Nanobody design against a PemK/MazF family toxin

The target was a type II toxin-antitoxin system toxin of the PemK/MazF family, from Chromatiaceae, and the sequence used may be one domain of it. The site was a patch of strands bordered by helices and loops. The binder was a 118-residue nanobody (VHH).

Target sequence: MFTGRPLPPLPPVVTEANWAAGFVHNCRQSLLLFGSNRSIPVPRRPVVEVRADGVRIVVLPCTSKTQSINLEFFELTPERIHWTRADAPRSYAFYRYETVPANALIGKKIGTMTHPARIDLMNWLKERY

Starting nanobody: EVQLVESGGGLVQPGGSLRLSCTASGMIGLTIVMGWYRQAPGNQRELAATIASNGYTEYADSVKGRFTISRDKNTVYLQMNSLKPEDTAVYYCHLQKYRIFGPSEHYWGQGTQVTVSS

Backbone model:
């Protein structure tokens, strides 16, 4: 039985984690589509956090594999990001965003993008969307 | 614009089972969360279950272990087992279409009645 009824209000926005726009955390790989079909599975993957939308966070998954064509990847160079660990590998953020619940982000942030890099990232994303 | 078509509601005895389905059509997008909300008379609409594009599922505590959400392409299913009278409600299919910029868009079906009664 189908009825044409007015839509109820949406639930309030809820965020739980110490995330912020421009932060990077490790994220549970099981909650990400990017990298899910690797022959050698990884348990977690860095993500760049863009914004919240309701109970989910919009993220860009990252890879350490060098990209031969950068149209789909934004390089996280030392000028663009302050990693919390000195041994952080080269990283590239994929343009196809995903959403994850806040509890998919593991531990403390592992990097923070500089303000100019966040502006560059947003402009770069606008060209792709 | 996205259209959602629900089916599968009805009248069932306590302890019985029903399977709801919802097919999405139109400009659905790649980054979506689909799910089911329910609303009993006099109550607020509440989440029952969701499934994200990557298959991640979430359930309200009141339905965990009894309801199973699944997805095949643009069709989402809610298998409802061990139904109780308190599950009586209008069940609404919901699709949240995310965007890289700006708020996500929300789409709702018209609802399907589920009645659990002796």
């Amino acid at each position: 039985m189908f009825t044409g009824r007015p839509l109820p209000p949406l639930p309030p926005v809820v965020t739980e984690a110490n995330w912020a726009a421009g932060f990077v955390h490790n994220c549970r790989q099981s909650l990400l589509l990017f990298g899910s079909n690797r022959s050698i599975p990884v348990p977690r993957r860095p993500v760049v956090e863009v914004r919240a939308d309701g109970v989910r966070i919009v993220v860009l998954p990252c890879t350490s594999k060098t990209q031969s064509i950068n149209l789909e990847f934004f390089e996280l160079t030392p000028e663009r990001i302050h990693w919390t660990r000195a041994d952080a590998p080269r990283s590239y953020a994929f343009y196809r965003y995903e959403t994850v619940p806040a509890n998919a982000l593991i531990g403390k942030k592992i990097g923070t993008m500089t303000h100019p890099a966040r502006i560059d990232l947003m402009n770069w994303l606008k060209e792709r969307y | 614009e996205v259209q959602l078509v629900e089916s599968g509601g009805g009248l069932v005895q306590p302890g019985g089972s029903l399977r709801l389905s919802c097919t999405a059509s139109g400009m659905i997008g790649l980054t979506i969360v689909m799910g089911w909300y329910r609303q009993a008379p006099g109550n607020q609409r509440e989440l029952a279950a969701t499934i994200a594009s990557n298959g991640y599922t979430e359930y309200a505590d009141s339905v965990k272990g009894r309801f199973t959400i699944s997805r095949d392409k643009n069709t989402v299913y809610l298998q409802m087992n061990s139904l109780k009278p308190e599950d009586t409600a209008v069940y609404y299919c919901h699709l949240q279409k995310y965007r890289i910029f700006g708020p996500s868009e929300h789409y709702w079906g018209q609802g399907t009645q589920v009645t659990v009664s002796s």

Numbering is sequential along each chain and follows no antibody scheme. All structures and binding outcomes here were computed, and none was measured.

At the start, the binder's CDR3 lay against target R51 and D53 and reached the hydrophobic residues M122 and L125. CDR1 touched target R56 and Y97, while CDR2 met target L31 and P101. Each replacement was made in the binder and compared with the current lead, initially the starting design.

Trial 1. I100L/P103R was expected to reduce affinity. Binder I100 had packed against target Y97, L125 and Y129 and made a backbone hydrogen bond to R51, whereas binder P103 only grazed target D53. The variant had no reliable pose. Leucine's different branching or the loss of proline's rigidity could have been responsible, but the two were not separated.

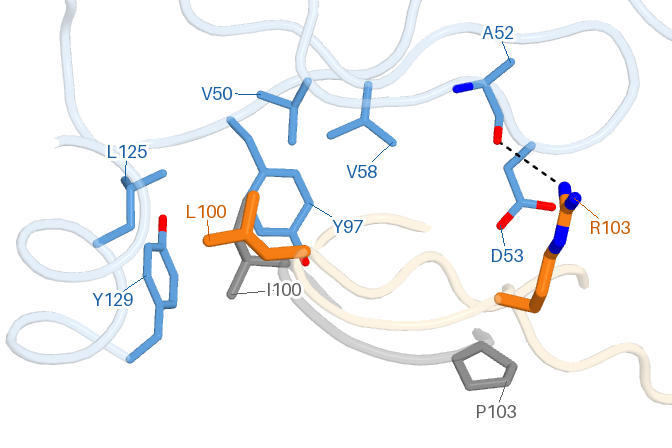
I100L/P103R near target D53, Y97, L125 and Y129, with old side chains in gray, new ones in orange and target residues in blue. Each close-up shows one of several predicted models, with close polar atoms joined by dashes; the text goes by what most predictions agree on, which may be fewer bonds.

Trial 2. Y98F/S104T made the binder far less likely to bind, by the model. Binder Y98 had rested on target D53, R56 and T99, with a backbone hydrogen bond to Y97. Binder S104 had hydrogen-bonded to target D53 through both backbone and side chain. Removing a hydroxyl at one position and adding a methyl at the other left no dependable pose, and this trial alone could not assign the cause.

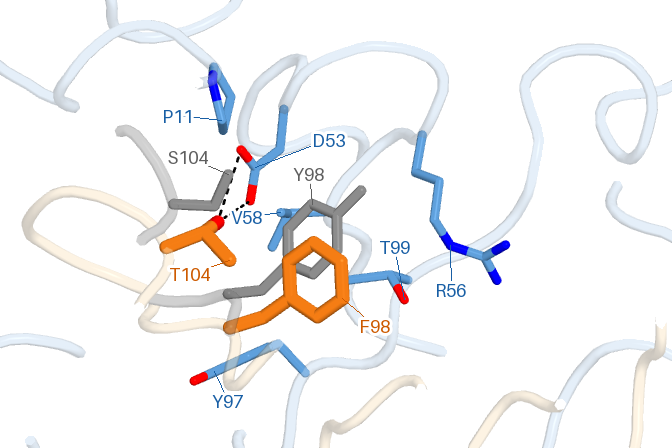
Y98F/S104T beside target D53, R56, Y97 and T99.

Trial 3. For N54V/H106Y, the predicted effect was strongly negative. Binder N54 in CDR2 had hydrogen-bonded to the backbone of target L31, while binder H106 had no stable contact. The variant could not be placed with confidence. Valine's side chain cannot make that bond, which offered a plausible explanation, although H106Y may also have contributed.

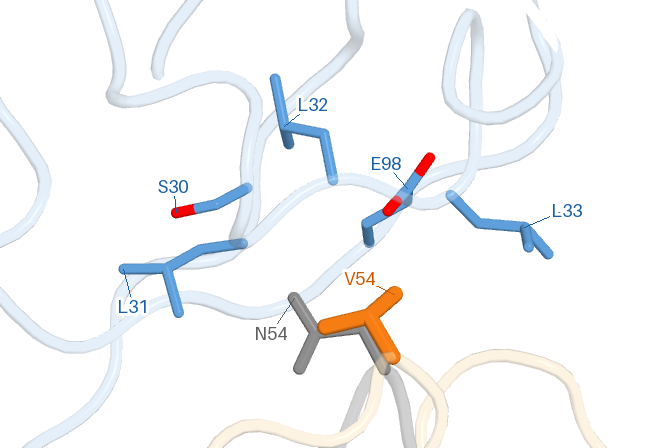
N54V beside target L31, L32, L33 and E98.

Trial 4. Y98D was expected to reduce affinity sharply, and no convincing complex emerged. Aspartate removed the ring that had covered target D53, R56 and T99. It also brought a negative charge near target D53, so lost packing and repulsion probably outweighed any attraction to R56.

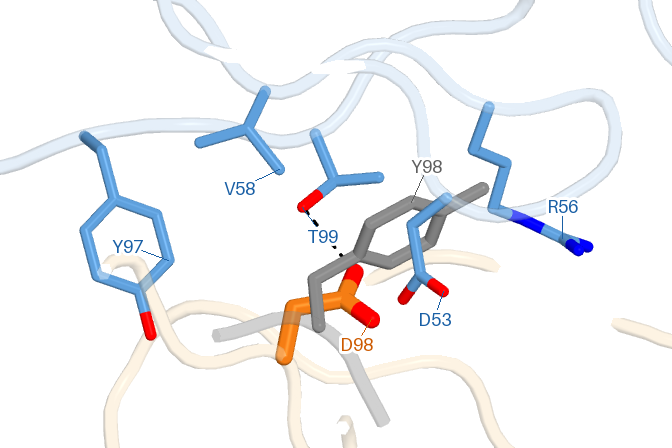
Y98D among target D53, R56, V58 and T99.

Trial 5. With F101Y, binding became much less likely, by the model. Binder F101 had packed on target M122, L125 and K126 in a helix, and the tyrosine variant had no trustworthy pose. The added hydroxyl may have been too bulky or too polar for this largely hydrophobic contact.

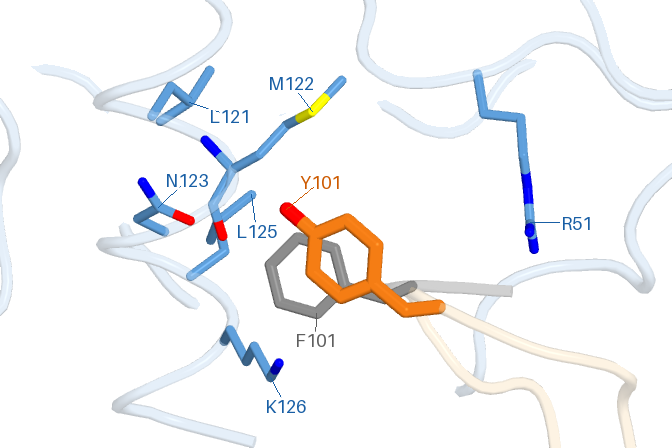
F101Y against target M122, L125 and K126.

Trial 6. Y98F was expected to enhance affinity and became the current lead. The pose shifted, but phenylalanine kept the packing on target D53, R56 and T99 and the backbone hydrogen bond to Y97. These unchanged partners did not explain the gain, though the ring evidently did not need its hydroxyl. The result also pointed to S104T, alone or in combination, as the problem in trial 2.

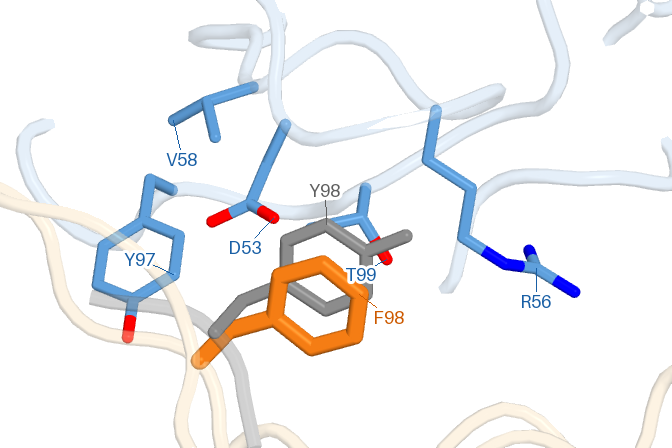
Y98F beside target D53, R56, Y97 and T99.

Trial 7. The predicted effect of Y56S/Q96I was strongly negative. In the current lead, binder Y56 packed on target L31 and binder Q96 lightly touched target D53. The variant gave no reliable pose. Serine offered little surface to a leucine, and isoleucine was a nonpolar neighbor for an aspartate, so either replacement could have mattered.

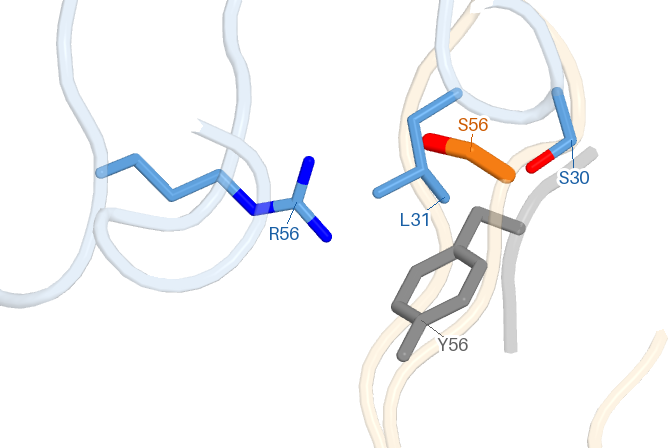
Y56S near target S30, L31 and R56.

Trial 8. S104D left the binder far less likely to bind, by the model, and its placement became uncertain. Serine's hydroxyl can donate a hydrogen bond to target D53, whereas a charged aspartate cannot and would tend to repel it. Together with trial 2, this suggested a position sensitive to side-chain shape as well as charge.

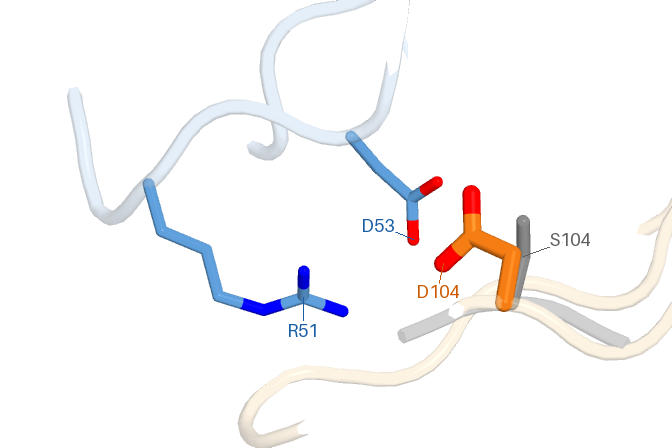
S104D, with the variant laid onto the earlier design's pose, near target R51 and D53.

Trial 9. L30Y/T31K, both in CDR1, was expected to reduce affinity. Binder L30 had made no lasting contact, and Y30 only brushed target Y129. Binder K31 packed on target Y97, as threonine had. Elsewhere, binder N54 lost its packing on target L33. The larger side chains thus added little and may have disturbed the neighboring loop.

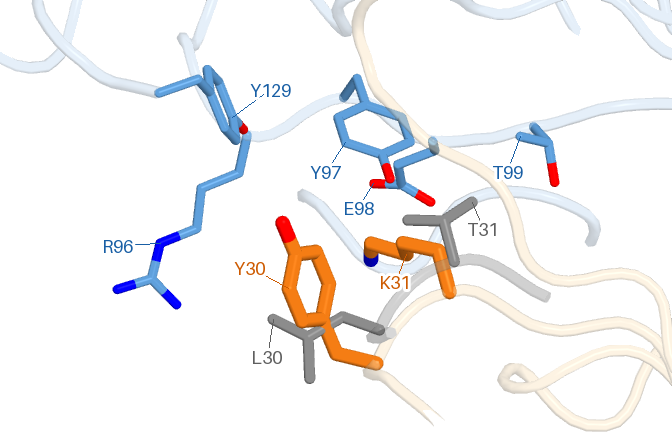
L30Y/T31K near target R96, Y97, T99 and Y129.

Trial 10. T31V/E105Y had a positive predicted effect, and both replacements were carried into the current lead. Binder V31 kept threonine's packing on target Y97 and also reached T99. Binder position 105 had no steady contact before or after, while binder Q96 gained a hydrogen bond to target D53. Exchanging threonine's hydroxyl for a methyl plausibly improved the packing, but an indirect contribution from E105Y could not be excluded.

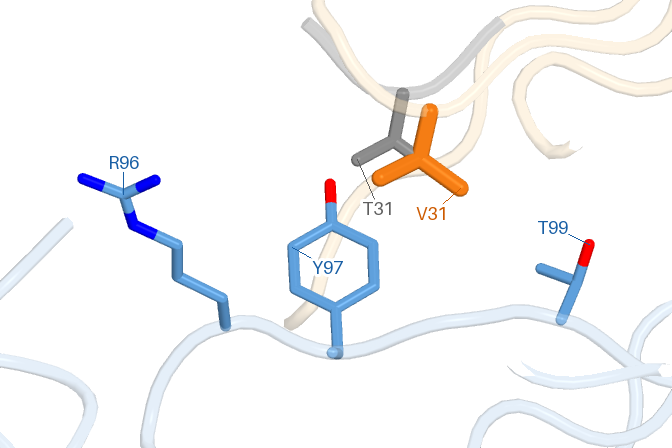
T31V beside target R96, Y97 and T99.

Trial 11. T50V was expected to reduce affinity substantially. Binder T50 in CDR2 had no stable target contact, and valine made only a glancing one with target R56. Binder P103 also gained packing on target V14. These small additions did not account for the decline.

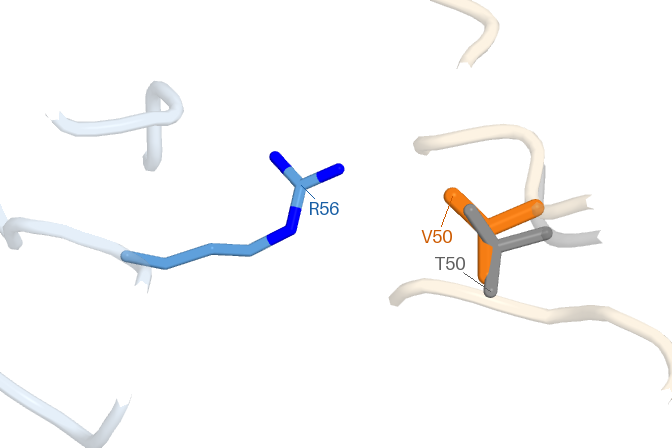
T50V near target R56.

Trial 12. By the model, I100Y was much less likely to bind. Isoleucine had fitted against target Y97, L125 and Y129 while its backbone bonded to R51, and tyrosine yielded no dependable pose. A long ring with a polar tip probably fitted this space poorly. Trial 1 was also compatible with a demand for isoleucine's particular shape.

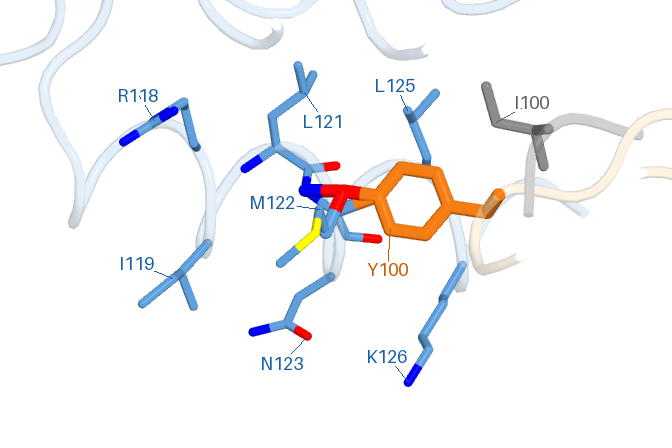
I100Y near target L121, M122, L125 and K126.

Trial 13. V31A/P103Y had a strongly negative predicted effect, with no well-defined complex. Binder V31 had packed on target Y97 and T99, and binder P103 had skimmed target R51 and D53. Alanine offered less packing surface, while replacing proline may have loosened CDR3. Neither replacement was tested alone.

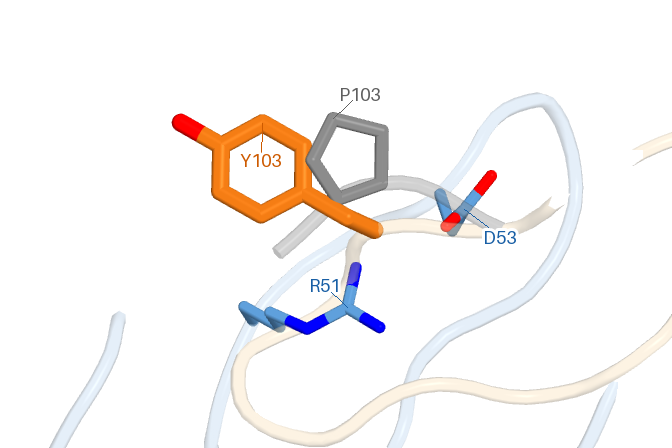
P103Y, with the variant laid onto the earlier design's pose, near target R51 and D53.

Trial 14. I32Y/T50V made binding more likely, by the model, and the pair entered the current lead. Binder position 32 had no steady target contact as either residue, and binder V50 again only grazed target R56. The gains lay elsewhere in CDR2: binder N54 added hydrogen bonds to target E98 and the backbone of T99, and binder Y56 gained packing on T99. Since T50V alone had fared badly on the same lead, I32Y made the difference in this pairing, perhaps by altering how the loops sat. Its effect without V50 remained unknown.

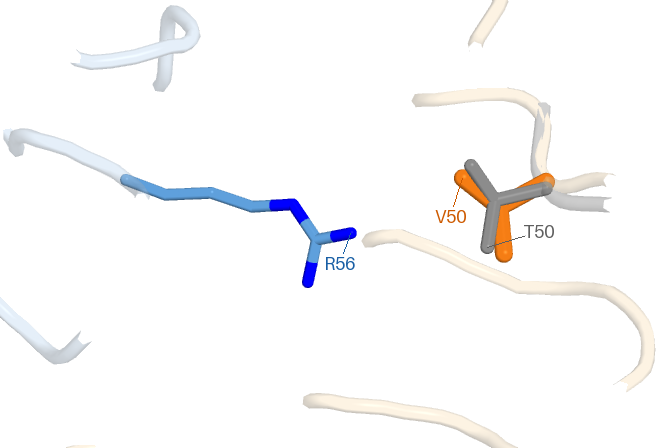
T50V beside target R56.

Trial 15. Y56H/F98L was expected to reduce affinity greatly. Binder Y56 had covered target L31, T99, V100 and P101. Binder F98 had packed on target D53, R56, V58 and T99, with its backbone bonded to Y97. The variant could not be reliably positioned. Both replacements shrank a broad aromatic surface, and either or both may have caused the decline.

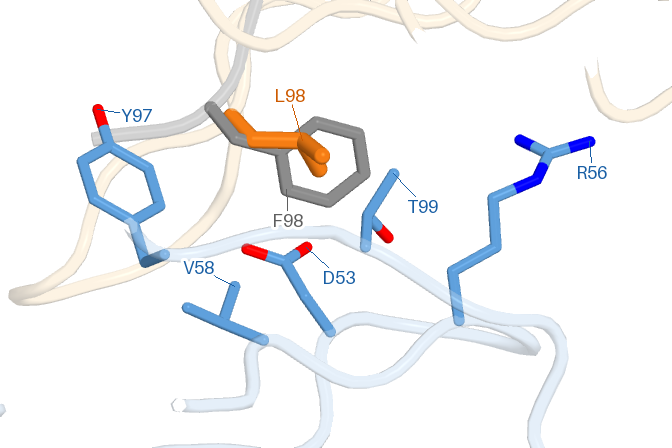
F98L, with the variant laid onto the earlier design's pose, near target D53, R56, V58 and T99.

Trial 16. For Y56V, the predicted effect was again strongly negative. Valine kept the contact with target L31 but lost T99, V100 and P101, and the pose shifted. Binder V31 lost its packing on target E98 and T99, and binder N54 lost its bond to the target T99 backbone. New packing of binder R45 on target L7 and a backbone bond from binder I100 to target Y97 did not compensate. Tyrosine's broad ring therefore appeared to anchor this side of the interface.

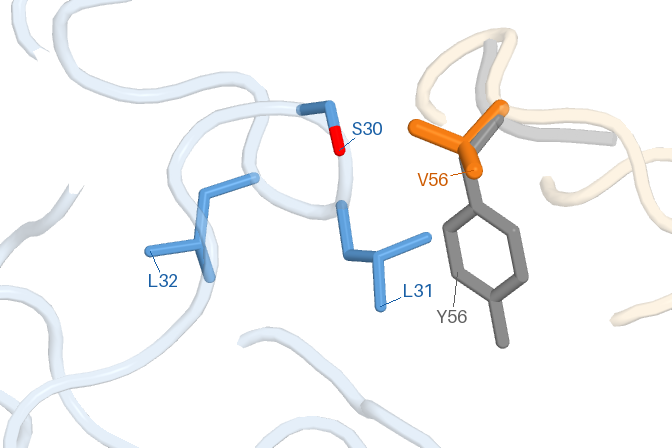
Y56V near target S30, L31 and L32, with the old binder laid onto the new pose.

Trial 17. N54Y/S104A was far less likely to bind, by the model, and had no reliable pose. Binder N54 had hydrogen-bonded to target E98 and the backbones of L31 and T99, and binder S104 had bonded to target D53. Tyrosine was probably too large to reproduce the amide's bonds, and alanine lacked serine's hydroxyl. Their separate effects were unresolved.

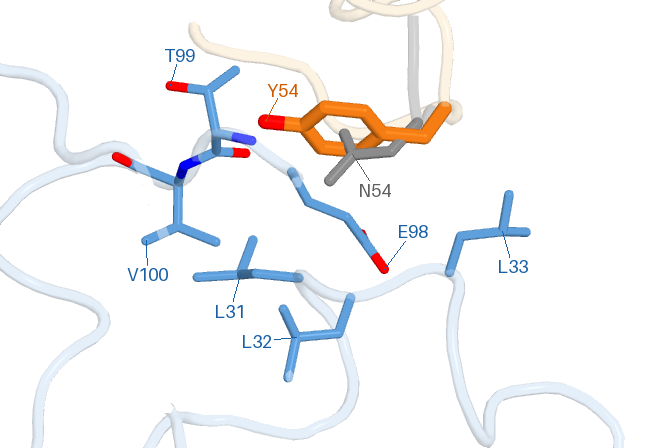
N54Y, with the variant laid onto the earlier design's pose, near target L31, L33, E98 and T99.

The best design overall came from trial 14 and carried T31V/I32Y/T50V/Y98F/E105Y. It had a confidently modelled interface and was predicted to be far more likely to bind than the start.

Final nanobody: EVQLVESGGGLVQPGGSLRLSCTASGMIGLVYVMGWYRQAPGNQRELAAVIASNGYTEYADSVKGRFTISRDKNTVYLQMNSLKPEDTAVYYCHLQKFRIFGPSYHYWGQGTQVTVSS

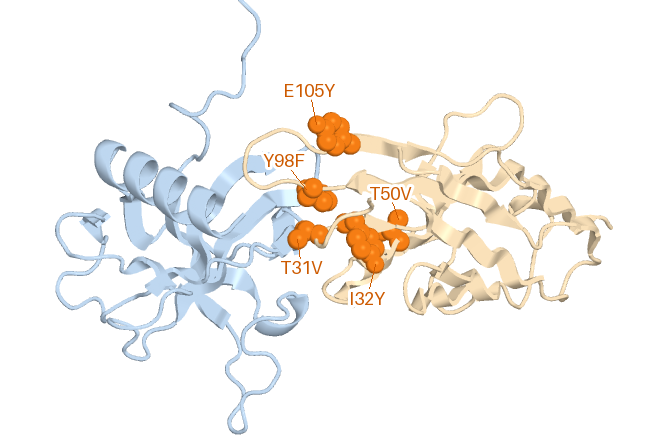
The whole final complex, with the target in pale blue, the binder in pale orange and side chains that differ from the start as orange spheres.

The predictions favored a CDR3 that combined closely fitted hydrophobic side chains with hydrogen bonds. Binder I100 packed on target W19, V50, Y97, L125 and Y129, and binder F101 on target W19, M122, L125 and K126. Phenylalanine was the preferred residue tried at binder 98, over target D53, R56, V58 and T99. The backbones of binder R99, I100 and G102 bonded to target R51. Target D53 was met by the small donor S104 and by Q96 of the binder, and target R56 bonded to that glutamine and formed a salt bridge with binder E58.

In the other loops, the predictions favored a broad aromatic at binder 56, over target L31, T99, V100 and P101, and a compact amide at binder 54, bonding to target L31, E98 and T99. A small hydrophobic residue, valine, suited binder 31 against target Y97, E98 and T99. Support for V31 and N54, as for keeping P103, came only from paired replacements.

The predictions argued against aspartate at binder 98 or 104 near target D53, tyrosine at binder 100 or 101, a small side chain at binder 56, and V50 in the binder without the accompanying Y32.